# Antibody Fv variants against a Streptomyces acyl carrier protein

The target was an acyl carrier protein from an unclassified Streptomyces.

Target sequence: MTMIANIDDLRAQIAGALEVEPEEVADEAHFTEELDFDSLMLLEVATRVEKKYGIPVDDVLVSGAQSLAELHAFVVSKTADESAA

Starting Fv, numbered sequentially along each chain: VH: DVQLQESGPSLVKPSQTLSLTCSVTGDSITIFGLSWIRKFPGNRLEYMGYVRFDGKTYYNPSLKSRISITRDTSKNQYYLDLNSVTTEDTATYYCANLATGYWGQGTLVTVSA VL: DIVLTQSPATLSVTPGNSVSLSCRASQSIGINLHWYQQKSHESPRLLIKFGDFLQSGIPSRFSGSGSGTDFTLSINSVETEDFGMYFCQQTHSKNLTFGGGTKLEIK

The two are predicted to dock like this:
């Protein structure tokens, strides 16, 4: 299991939820205002993050991340205690 | 544009239930859930709790015995009930989506005999 | 509960000067620290998420730094519209908490 999240893996998860190509998910694109995320898409992303990184779905949703860049920083921060990275 | 607006009584007597409504316009706000926060005299902010888009709730343990947060998705409204209020519950009450940073205008509720 | 201690409680500054506001957490919260501004008779306005992510529409004179327990909000060349209250807020735990605030006022 990877201790440090790869931003391109997260991009692929988001793109999968949106049914778009990963290249269409810019790092700073706002999930709800630019990418048209709905509640089920955000829950799907949070569920995939929990499955891969062990971060509870509630923690992902409470984080308030609204872009790939913010989500990646959040995930890295949550996993840093184990890797010292 | 997303807008949140609190409504309800401005004066509540001790021992009564404080009941507030948050009306939301705009579809995007409902996907993150809705939080209630209050600001006491002296500028102290207290997180009260949230209700998620799927109905799951979390309550501040200091309020857990007295608080209920509910929603009516058909009306796009969210509700706060705080039971057995005292003068210490006098505050400005806000609803907010903390993920997006959209807050309502706030409503002052005074608890006085 | 995670206690957020903001200092100073009040900061007096002449417009044009730069300031730094401190928020210290009672335990490590990683980067899960966010900054709000609240002017008189207004709702809180989100400035920065996750320690250093400047929000859309917020002037570039605002910046954030820090991780773990010590966080700083910096305002380069304070403008008259910047006066008001500043709060930090954490999302490390579901029991979200706010700092006590720093009042930024004209000197």
């Amino acid at each position: 299991m990877t201790m440090i999240a790869n931003i391109d893996d997260l991009r692929a998860q988001i793109a999968g939820a949106l049914e778009v190509e990963p290249e269409e998910v810019a790092d700073e694109a706002h999930f709800t205002e630019e990418l048209d995320f709905d509640s089920l898409m955000l829950l799907e992303v949070a569920t995939r993050v929990e499955k891969k990184y062990g971060i509870p779905v509630d923690d992902v949703l409470v984080s308030g991340a609204q872009s790939l860049a913010e989500l990646h920083a959040f995930v890295v921060s949550k996993t840093a205690d184990e890797s010292a990275a | 544009d997303v807008q949140l607006q609190e409504s309800g009584p401005s004066l509540v007597k001790p021992s009564q239930t404080l009941s507030l409504t948050c009306s939301v316009t705009g579809d995007s706000i409902t996907i993150f859930g809705l939080s209630w926060i209050r600001k006491f005299p002296g500028n102290r902010l207290e997180y009260m709790g949230y209700v998620r888009f799927d109905g799951k709730t979390y309550y501040n343990p200091s309020l857990k015995s007295r608080i209920s947060i509910t929603r009516d998705t058909s009306k796009n409204q969210y509700y706060l009930d705080l039971n057995s209020v005292t003068t210490e519950d006098t505050a400005t009450y806000y609803c907010a989506n903390l993920a997006t940073g959209y807050w309502g205008q706030g409503t002052l509720v005074t608890v006085s005999a | 509960d995670i206690v957020l201690t903001q200092s100073p409680a009040t900061l007096s500054v002449t417009p044009g000067n730069s300031v730094s506001l401190s928020c210290r957490a009672s335990q490590s919260i990683g980067i899960n620290l966010h900054w709000y501004q609240q002017k008189s008779h207004e709702s809180p306005r989100l400035l920065i998420k996750f320690g250093d992510f400047l929000q859309s529409g917020i002037p570039s004179r605002f910046s954030g730094s820090g991780s773990g327990t010590d966080f700083t909000l910096s305002i380069n060349s304070v403008e008259t519209e910047d006066f008001g209250m500043y709060f930090c807020q954490q999302t490390h735990s579901k029991n979200l908490t706010f700092g006590g605030g720093t009042k930024l006022e004209i000197k």

All structures and binding effects described here were computed, and none was measured at the bench.

## 1. Heavy-chain Phe32His/Phe53His/light-chain Phe50Ile

The mutant heavy-chain Phe32His/Phe53His/light-chain Phe50Ile was predicted to bind much more weakly than the starting design. Heavy-chain Phe32 (CDR-H1) had rested against target Leu42 and Gln66, and heavy-chain Phe53 (CDR-H2) against target Ser39. Light-chain Phe50 (CDR-L2) had covered target Ser63, Gly64, Ala65, Glu70 and Phe74. Histidine is more polar than phenylalanine and isoleucine lacks its flat face, so packing may have suffered. However, the mutant could not be placed reliably on the target, and no single swap could be blamed.

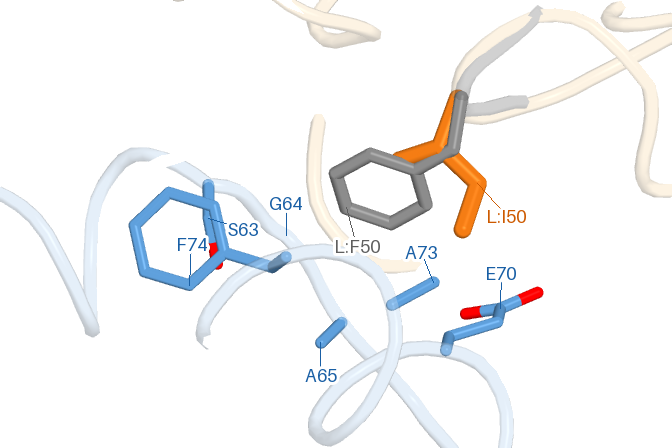
Light-chain Phe50Ile overlaid on the earlier pose near target Ser63, Gly64, Ala65, Glu70, Ala73 and Phe74, with the old side chain gray, the new one orange and target residues blue. Throughout, dashed lines are the polar contacts of just the one model drawn; the text follows the consensus of the predictions, so the two can differ.

## 2. Heavy-chain Leu98Gln

Heavy-chain Leu98Gln left predicted affinity essentially unchanged. Neither leucine nor the more polar glutamine made consistent contact with the target from this CDR-H3 position, which probably explained the indifference. The starting design remained the best design so far.

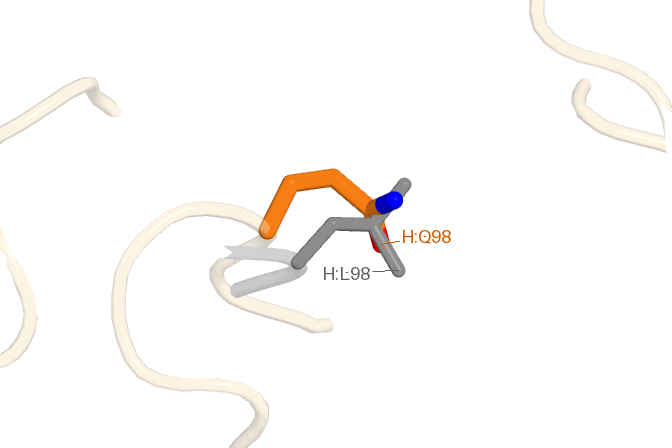
Heavy-chain Leu98Gln, with no target residue near enough to be drawn.

## 3. Light-chain Gly30Asp/Phe53Asn/Leu96Lys

With light-chain Gly30Asp/Phe53Asn/Leu96Lys, the modelled interaction got far weaker. Light-chain Phe53 (CDR-L2) had lain against target Ala69, Glu70 and Ala73, while light-chain Gly30 and Leu96 had only grazed target Ser77 and Val62, respectively. No trustworthy arrangement emerged for the mutant. Removing a ring from an alanine-rich helical surface and putting a charge near a valine were both plausible costs, but they were not tested separately.

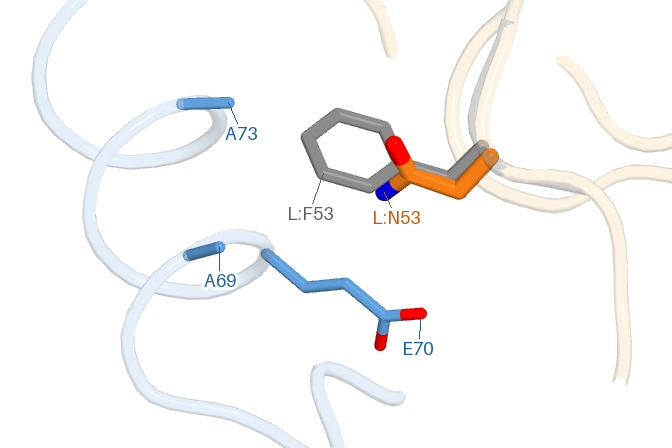
Light-chain Phe53Asn overlaid on the earlier pose, with target Ala69, Glu70 and Ala73.

## 4. Light-chain Lys94Arg

Light-chain Lys94Arg sharply decreased predicted affinity. The CDR-L3 lysine had packed against target Asp58, and with arginine the position of the Fv on the target became uncertain. Arginine keeps the positive charge and ordinarily pairs well with aspartate, so the contacts did not explain this result. The swap was not kept.

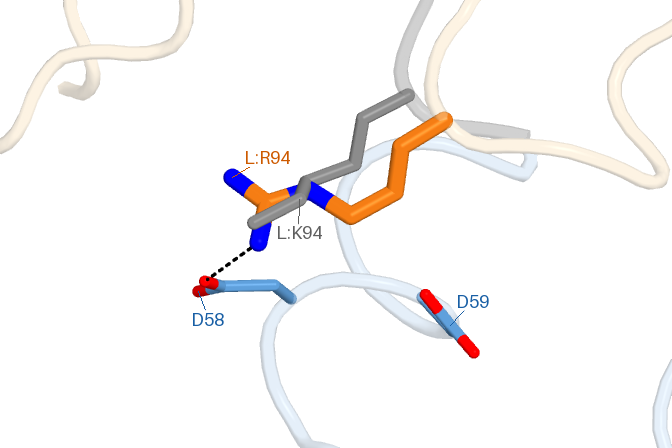
Light-chain Lys94Arg beside target Asp58 and Asp59.

## 5. Heavy-chain Phe32Leu/Ala99Thr/light-chain Lys94Arg

The combination heavy-chain Phe32Leu/Ala99Thr/light-chain Lys94Arg was predicted to bind more weakly than the starting design, which stayed in place. Originally, heavy-chain Phe32 had met target Leu42 and Gln66, heavy-chain Ala99 (CDR-H3) had sat against target Gly64, and light-chain Lys94 against target Asp58. Leucine removed an aromatic ring, and threonine added a branch close to a target loop. Without a dependable model of the complex, their effects could not be separated from that of the arginine.

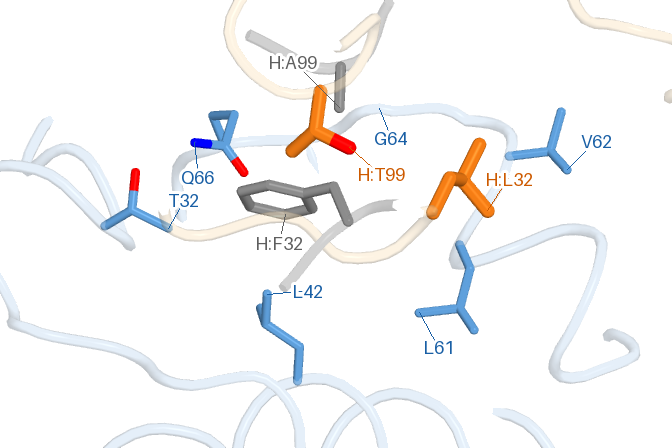
Heavy-chain Phe32Leu/Ala99Thr overlaid on the earlier pose, with target Thr32, Leu42, Leu61, Val62, Gly64 and Gln66.

## 6. Heavy-chain Leu98Gln/light-chain Asn32Leu/Lys94Arg

For heavy-chain Leu98Gln/light-chain Asn32Leu/Lys94Arg, predicted affinity increased, and this mutant became the best design so far. Light-chain Asn32 (CDR-L1) had packed only against target Phe74, whereas leucine also reached Ser77 and Lys78 on the same helix. Light-chain Arg94 kept the contact with target Asp58 and added a salt bridge to it. Heavy-chain Gln98 brushed target Val62 and Gly64, while heavy-chain Ala99 lost its packing against Gly64.

A nonpolar side chain suits the ring of Phe74 and the aliphatic stem of Lys78. Since Leu98Gln alone had been neutral and Lys94Arg alone strongly unfavorable, the leucine may have supported a pose in which the arginine could pair. Asn32Leu was never tested alone, however, so the gain belonged to the combination.

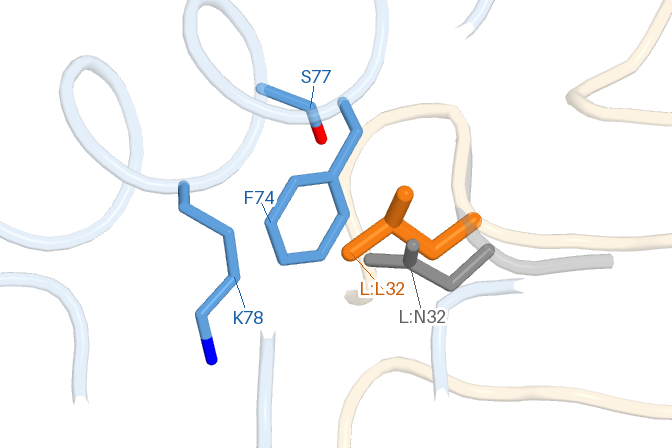
Light-chain Asn32Leu with target Phe74, Ser77 and Lys78.

## 7. Heavy-chain Ala99Gln/light-chain His34Gln/Lys49Gln

Heavy-chain Ala99Gln/light-chain His34Gln/Lys49Gln was predicted to bind far more weakly than the best design so far. Light-chain Lys49, a framework residue, had packed against target Glu70 and formed a salt bridge with it. Glutamine offered only a neutral hydrogen bond there, although it kept the bond to the target Gly64 backbone. Heavy-chain Ala99 had hydrogen-bonded through its backbone to target Gln66, whereas Gln99 made only glancing contacts with Leu42, Leu61 and the Gly64–Gln66 loop. At light-chain position 34, a faint contact with target Ser63 disappeared.

The Fv also shifted on the target. The lost charge pair and the added bulk beside the loop could each have contributed, and none of these swaps was retained.

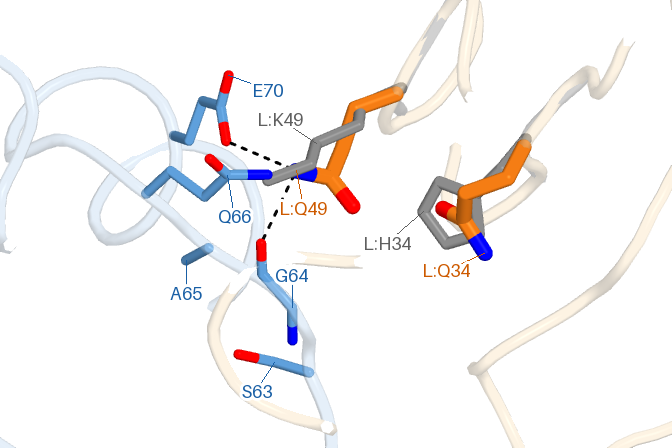
Light-chain Lys49Gln/His34Gln with target Ser63, Gly64, Ala65, Gln66 and Glu70.

## 8. Light-chain Ser93Thr

After light-chain Ser93Thr, the modelled interaction was about as strong as before. Neither residue engaged the target steadily from this CDR-L3 position, so the extra methyl group apparently had nothing to pack against. Neighboring light-chain His92 gained contact with target Asp81, without evident benefit. Serine was kept.

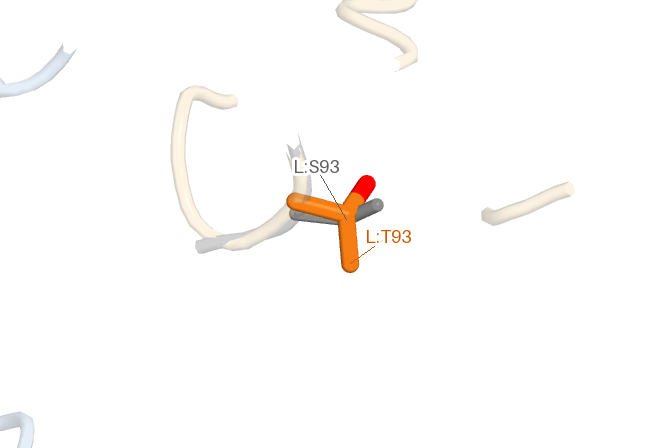
Light-chain Ser93Thr, with no target residue within drawing range.

## 9. Light-chain Thr91Ala

Light-chain Thr91Ala strengthened the modelled interaction and was carried forward. The CDR-L3 threonine had lightly touched target Val62 and Ser63, and alanine lightly touched Ser63 and Phe74. The clearer changes lay elsewhere. Light-chain His34 gained a hydrogen bond to the target Ser63 backbone, light-chain Lys49 packed against target Gly64, and heavy-chain Tyr50 gained a hydrogen bond to target Asp58. A small side chain without a hydroxyl may have let the surrounding residues settle better against this stretch of the target.

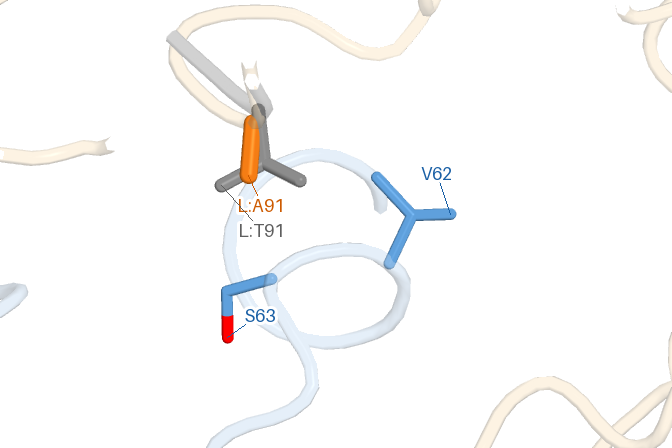
Light-chain Thr91Ala with target Val62 and Ser63.

## 10. Heavy-chain Thr100Asn

Heavy-chain Thr100Asn made no appreciable difference to predicted affinity and was not adopted. Threonine had skimmed target Thr32, and asparagine skimmed His30 and Gln66 as well. Exchanging one small polar residue for another in CDR-H3 produced no firm contact, which fitted a position at the edge of the interface.

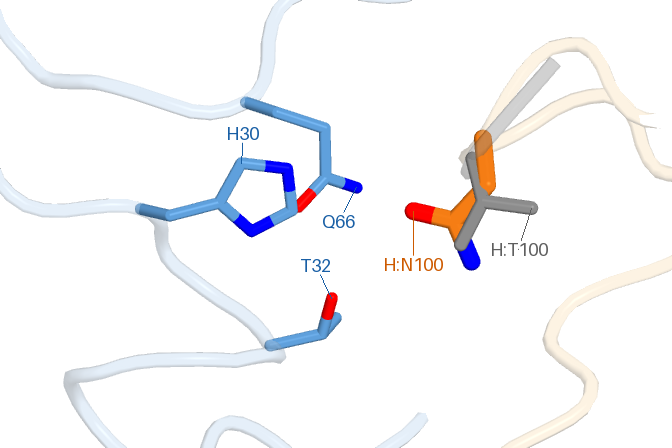
Heavy-chain Thr100Asn with target His30, Thr32 and Gln66.

## 11. Light-chain Leu32Ile

The light-chain Leu32Ile mutant was predicted to bind more tightly and became the best design so far. Isoleucine packed against the same target residues as leucine: Phe74, Ser77 and Lys78. Elsewhere, heavy-chain Tyr50 gained packing against target Asp58, and light-chain Lys49 lost packing against target Glu70 but kept its salt bridge. Branching nearer the backbone may have fitted the helix face better, although the contacts alone did not account for the gain.

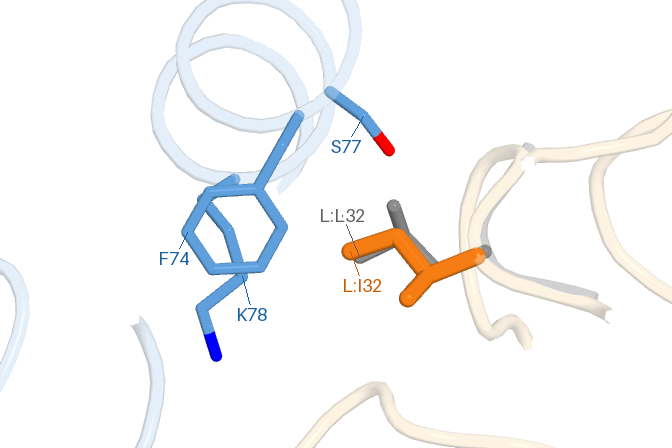
Light-chain Leu32Ile with target Phe74, Ser77 and Lys78.

## 12. Light-chain Ser93Thr

Applied to the updated design, light-chain Ser93Thr again left predicted affinity about the same. Serine now came marginally into contact with target Asp59 and Val62, and threonine extended this to Lys78. Heavy-chain Tyr50 lost its packing against target Asp58. Such slight contacts apparently mattered little, and serine stayed.

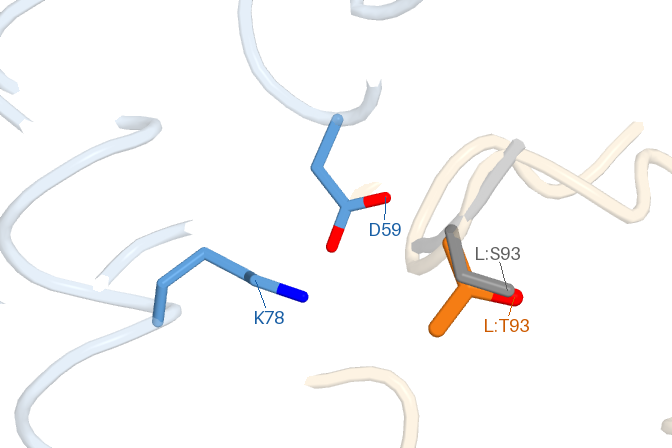
Light-chain Ser93Thr with target Asp59 and Lys78.

## 13. Heavy-chain Ile31Ser/Tyr50Phe/Tyr102Arg

With heavy-chain Ile31Ser/Tyr50Phe/Tyr102Arg, predicted affinity decreased, and the mutant was set aside. At heavy-chain position 50 (CDR-H2), phenylalanine still packed against target Asp58 and Val62 but lacked the hydroxyl that had hydrogen-bonded to Asp58. Heavy-chain Ser31 preserved the hydrogen bond to target Ser39, as expected for a bond made by the backbone. Heavy-chain Arg102 lost the tyrosine's slight contact with target Glu33 and formed no salt bridge in its place.

Light-chain Arg94 gained a salt bridge to target Asp59, which did not offset the decline. The missing hydroxyl was a plausible cause, but no mutant isolated it.

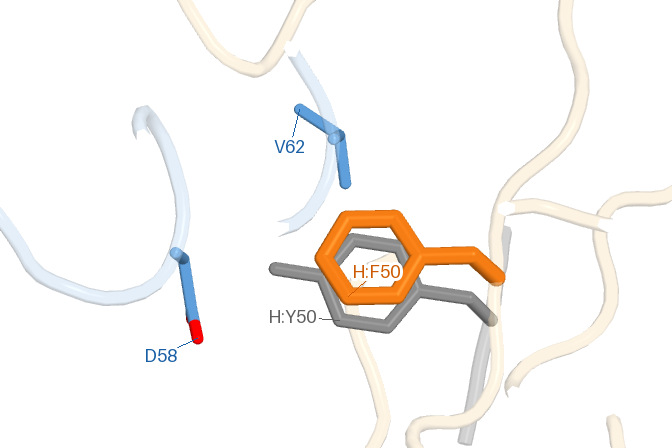
Heavy-chain Tyr50Phe with target Asp58 and Val62.

## 14. Heavy-chain Phe53Asp

Heavy-chain Phe53Asp was predicted to bind about as tightly as the best design so far. The ring had packed against target Ser39, Leu40 and Leu43. Aspartate gave up the leucines but stayed against Ser39 and hydrogen-bonded to it. The polar bond may have roughly compensated for the lost hydrophobic contact, or the position may have contributed little. Phenylalanine was retained.

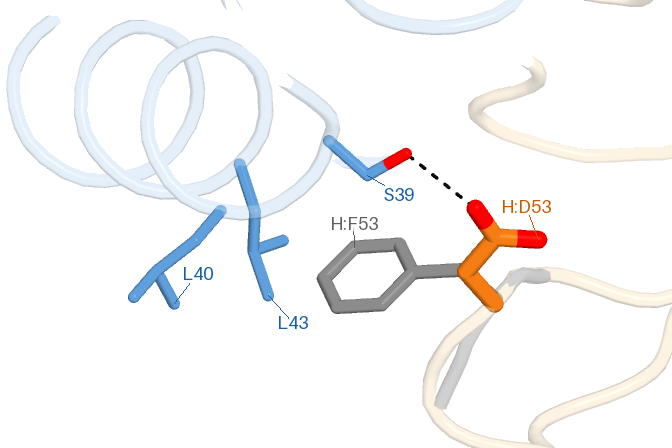
Heavy-chain Phe53Asp with target Ser39, Leu40 and Leu43.

## 15. Light-chain Ala91Ser

Light-chain Ala91Ser weakened the modelled interaction and was not kept. Like alanine, serine packed against target Ser63, and it added a hydrogen bond to that residue's backbone. However, light-chain His34 lost its own bond to the same backbone. New salt bridges from heavy-chain Lys56 to target Asp58 and from light-chain Arg94 to target Asp59 did not make up the difference. Both threonine and serine fared worse than alanine, and both lacked the His34 bond, suggesting that a hydroxyl here interfered with it.

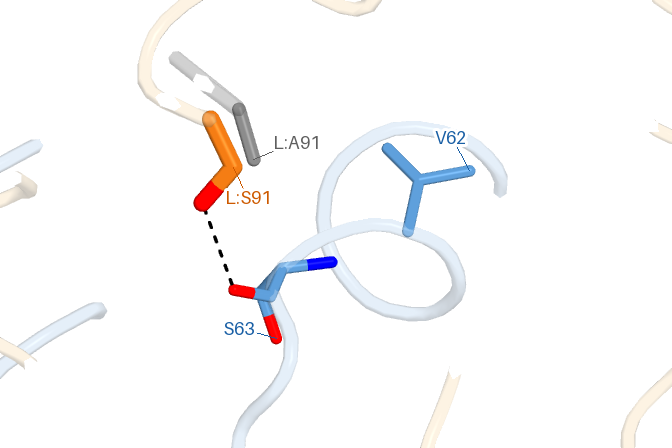
Light-chain Ala91Ser with target Val62 and Ser63.

## Final design and target preferences

The best design overall was mutant 11, which differed from the start by heavy-chain Leu98Gln/light-chain Asn32Ile/Thr91Ala/Lys94Arg. It was predicted to bind much more tightly than the starting Fv, and its interface was modelled with confidence.

Final sequences: VH: DVQLQESGPSLVKPSQTLSLTCSVTGDSITIFGLSWIRKFPGNRLEYMGYVRFDGKTYYNPSLKSRISITRDTSKNQYYLDLNSVTTEDTATYYCANQATGYWGQGTLVTVSA VL: DIVLTQSPATLSVTPGNSVSLSCRASQSIGIILHWYQQKSHESPRLLIKFGDFLQSGIPSRFSGSGSGTDFTLSINSVETEDFGMYFCQQAHSRNLTFGGGTKLEIK

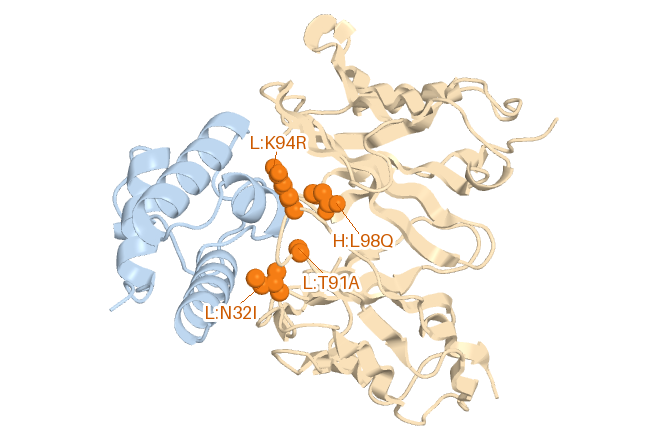
The whole final complex, with the target pale blue, the Fv pale orange and side chains differing from the start shown as orange spheres.

The predictions favored nonpolar cover for the target helix running from Ala69 to Lys78. Isoleucine was the preferred residue at light-chain position 32, against target Phe74, Ser77 and Lys78. Light-chain Ile31, Phe50 and Phe53 covered the adjoining surface, with Phe50 extending onto target Ser63–Ala65. Near Ser63, the favored arrangement was a small, nonpolar alanine at light-chain position 91, with light-chain His34 bonding to the target backbone.

The target's acidic residues were paired with positive charges and hydrogen-bond donors. Asp58 was held by heavy-chain Tyr50 and Arg52 and light-chain Arg94, and Glu70 by light-chain Lys49 and Gln55. Arg94 was favorable only as part of a combination. Heavy-chain Thr30 and Ile31 bonded to target Ser39, and heavy-chain Ala99 to target Gln66, all through their backbones. Light-chain position 93 and heavy-chain positions 53, 98 and 100 tolerated the single swaps tried.

The predictions argued against a hydroxyl at light-chain position 91. Less certainly, because these swaps came in groups, they also disfavored replacing the CDR-L2 rings or heavy-chain Phe32, neutralizing light-chain Lys49, enlarging heavy-chain Ala99 or removing the hydroxyl of heavy-chain Tyr50.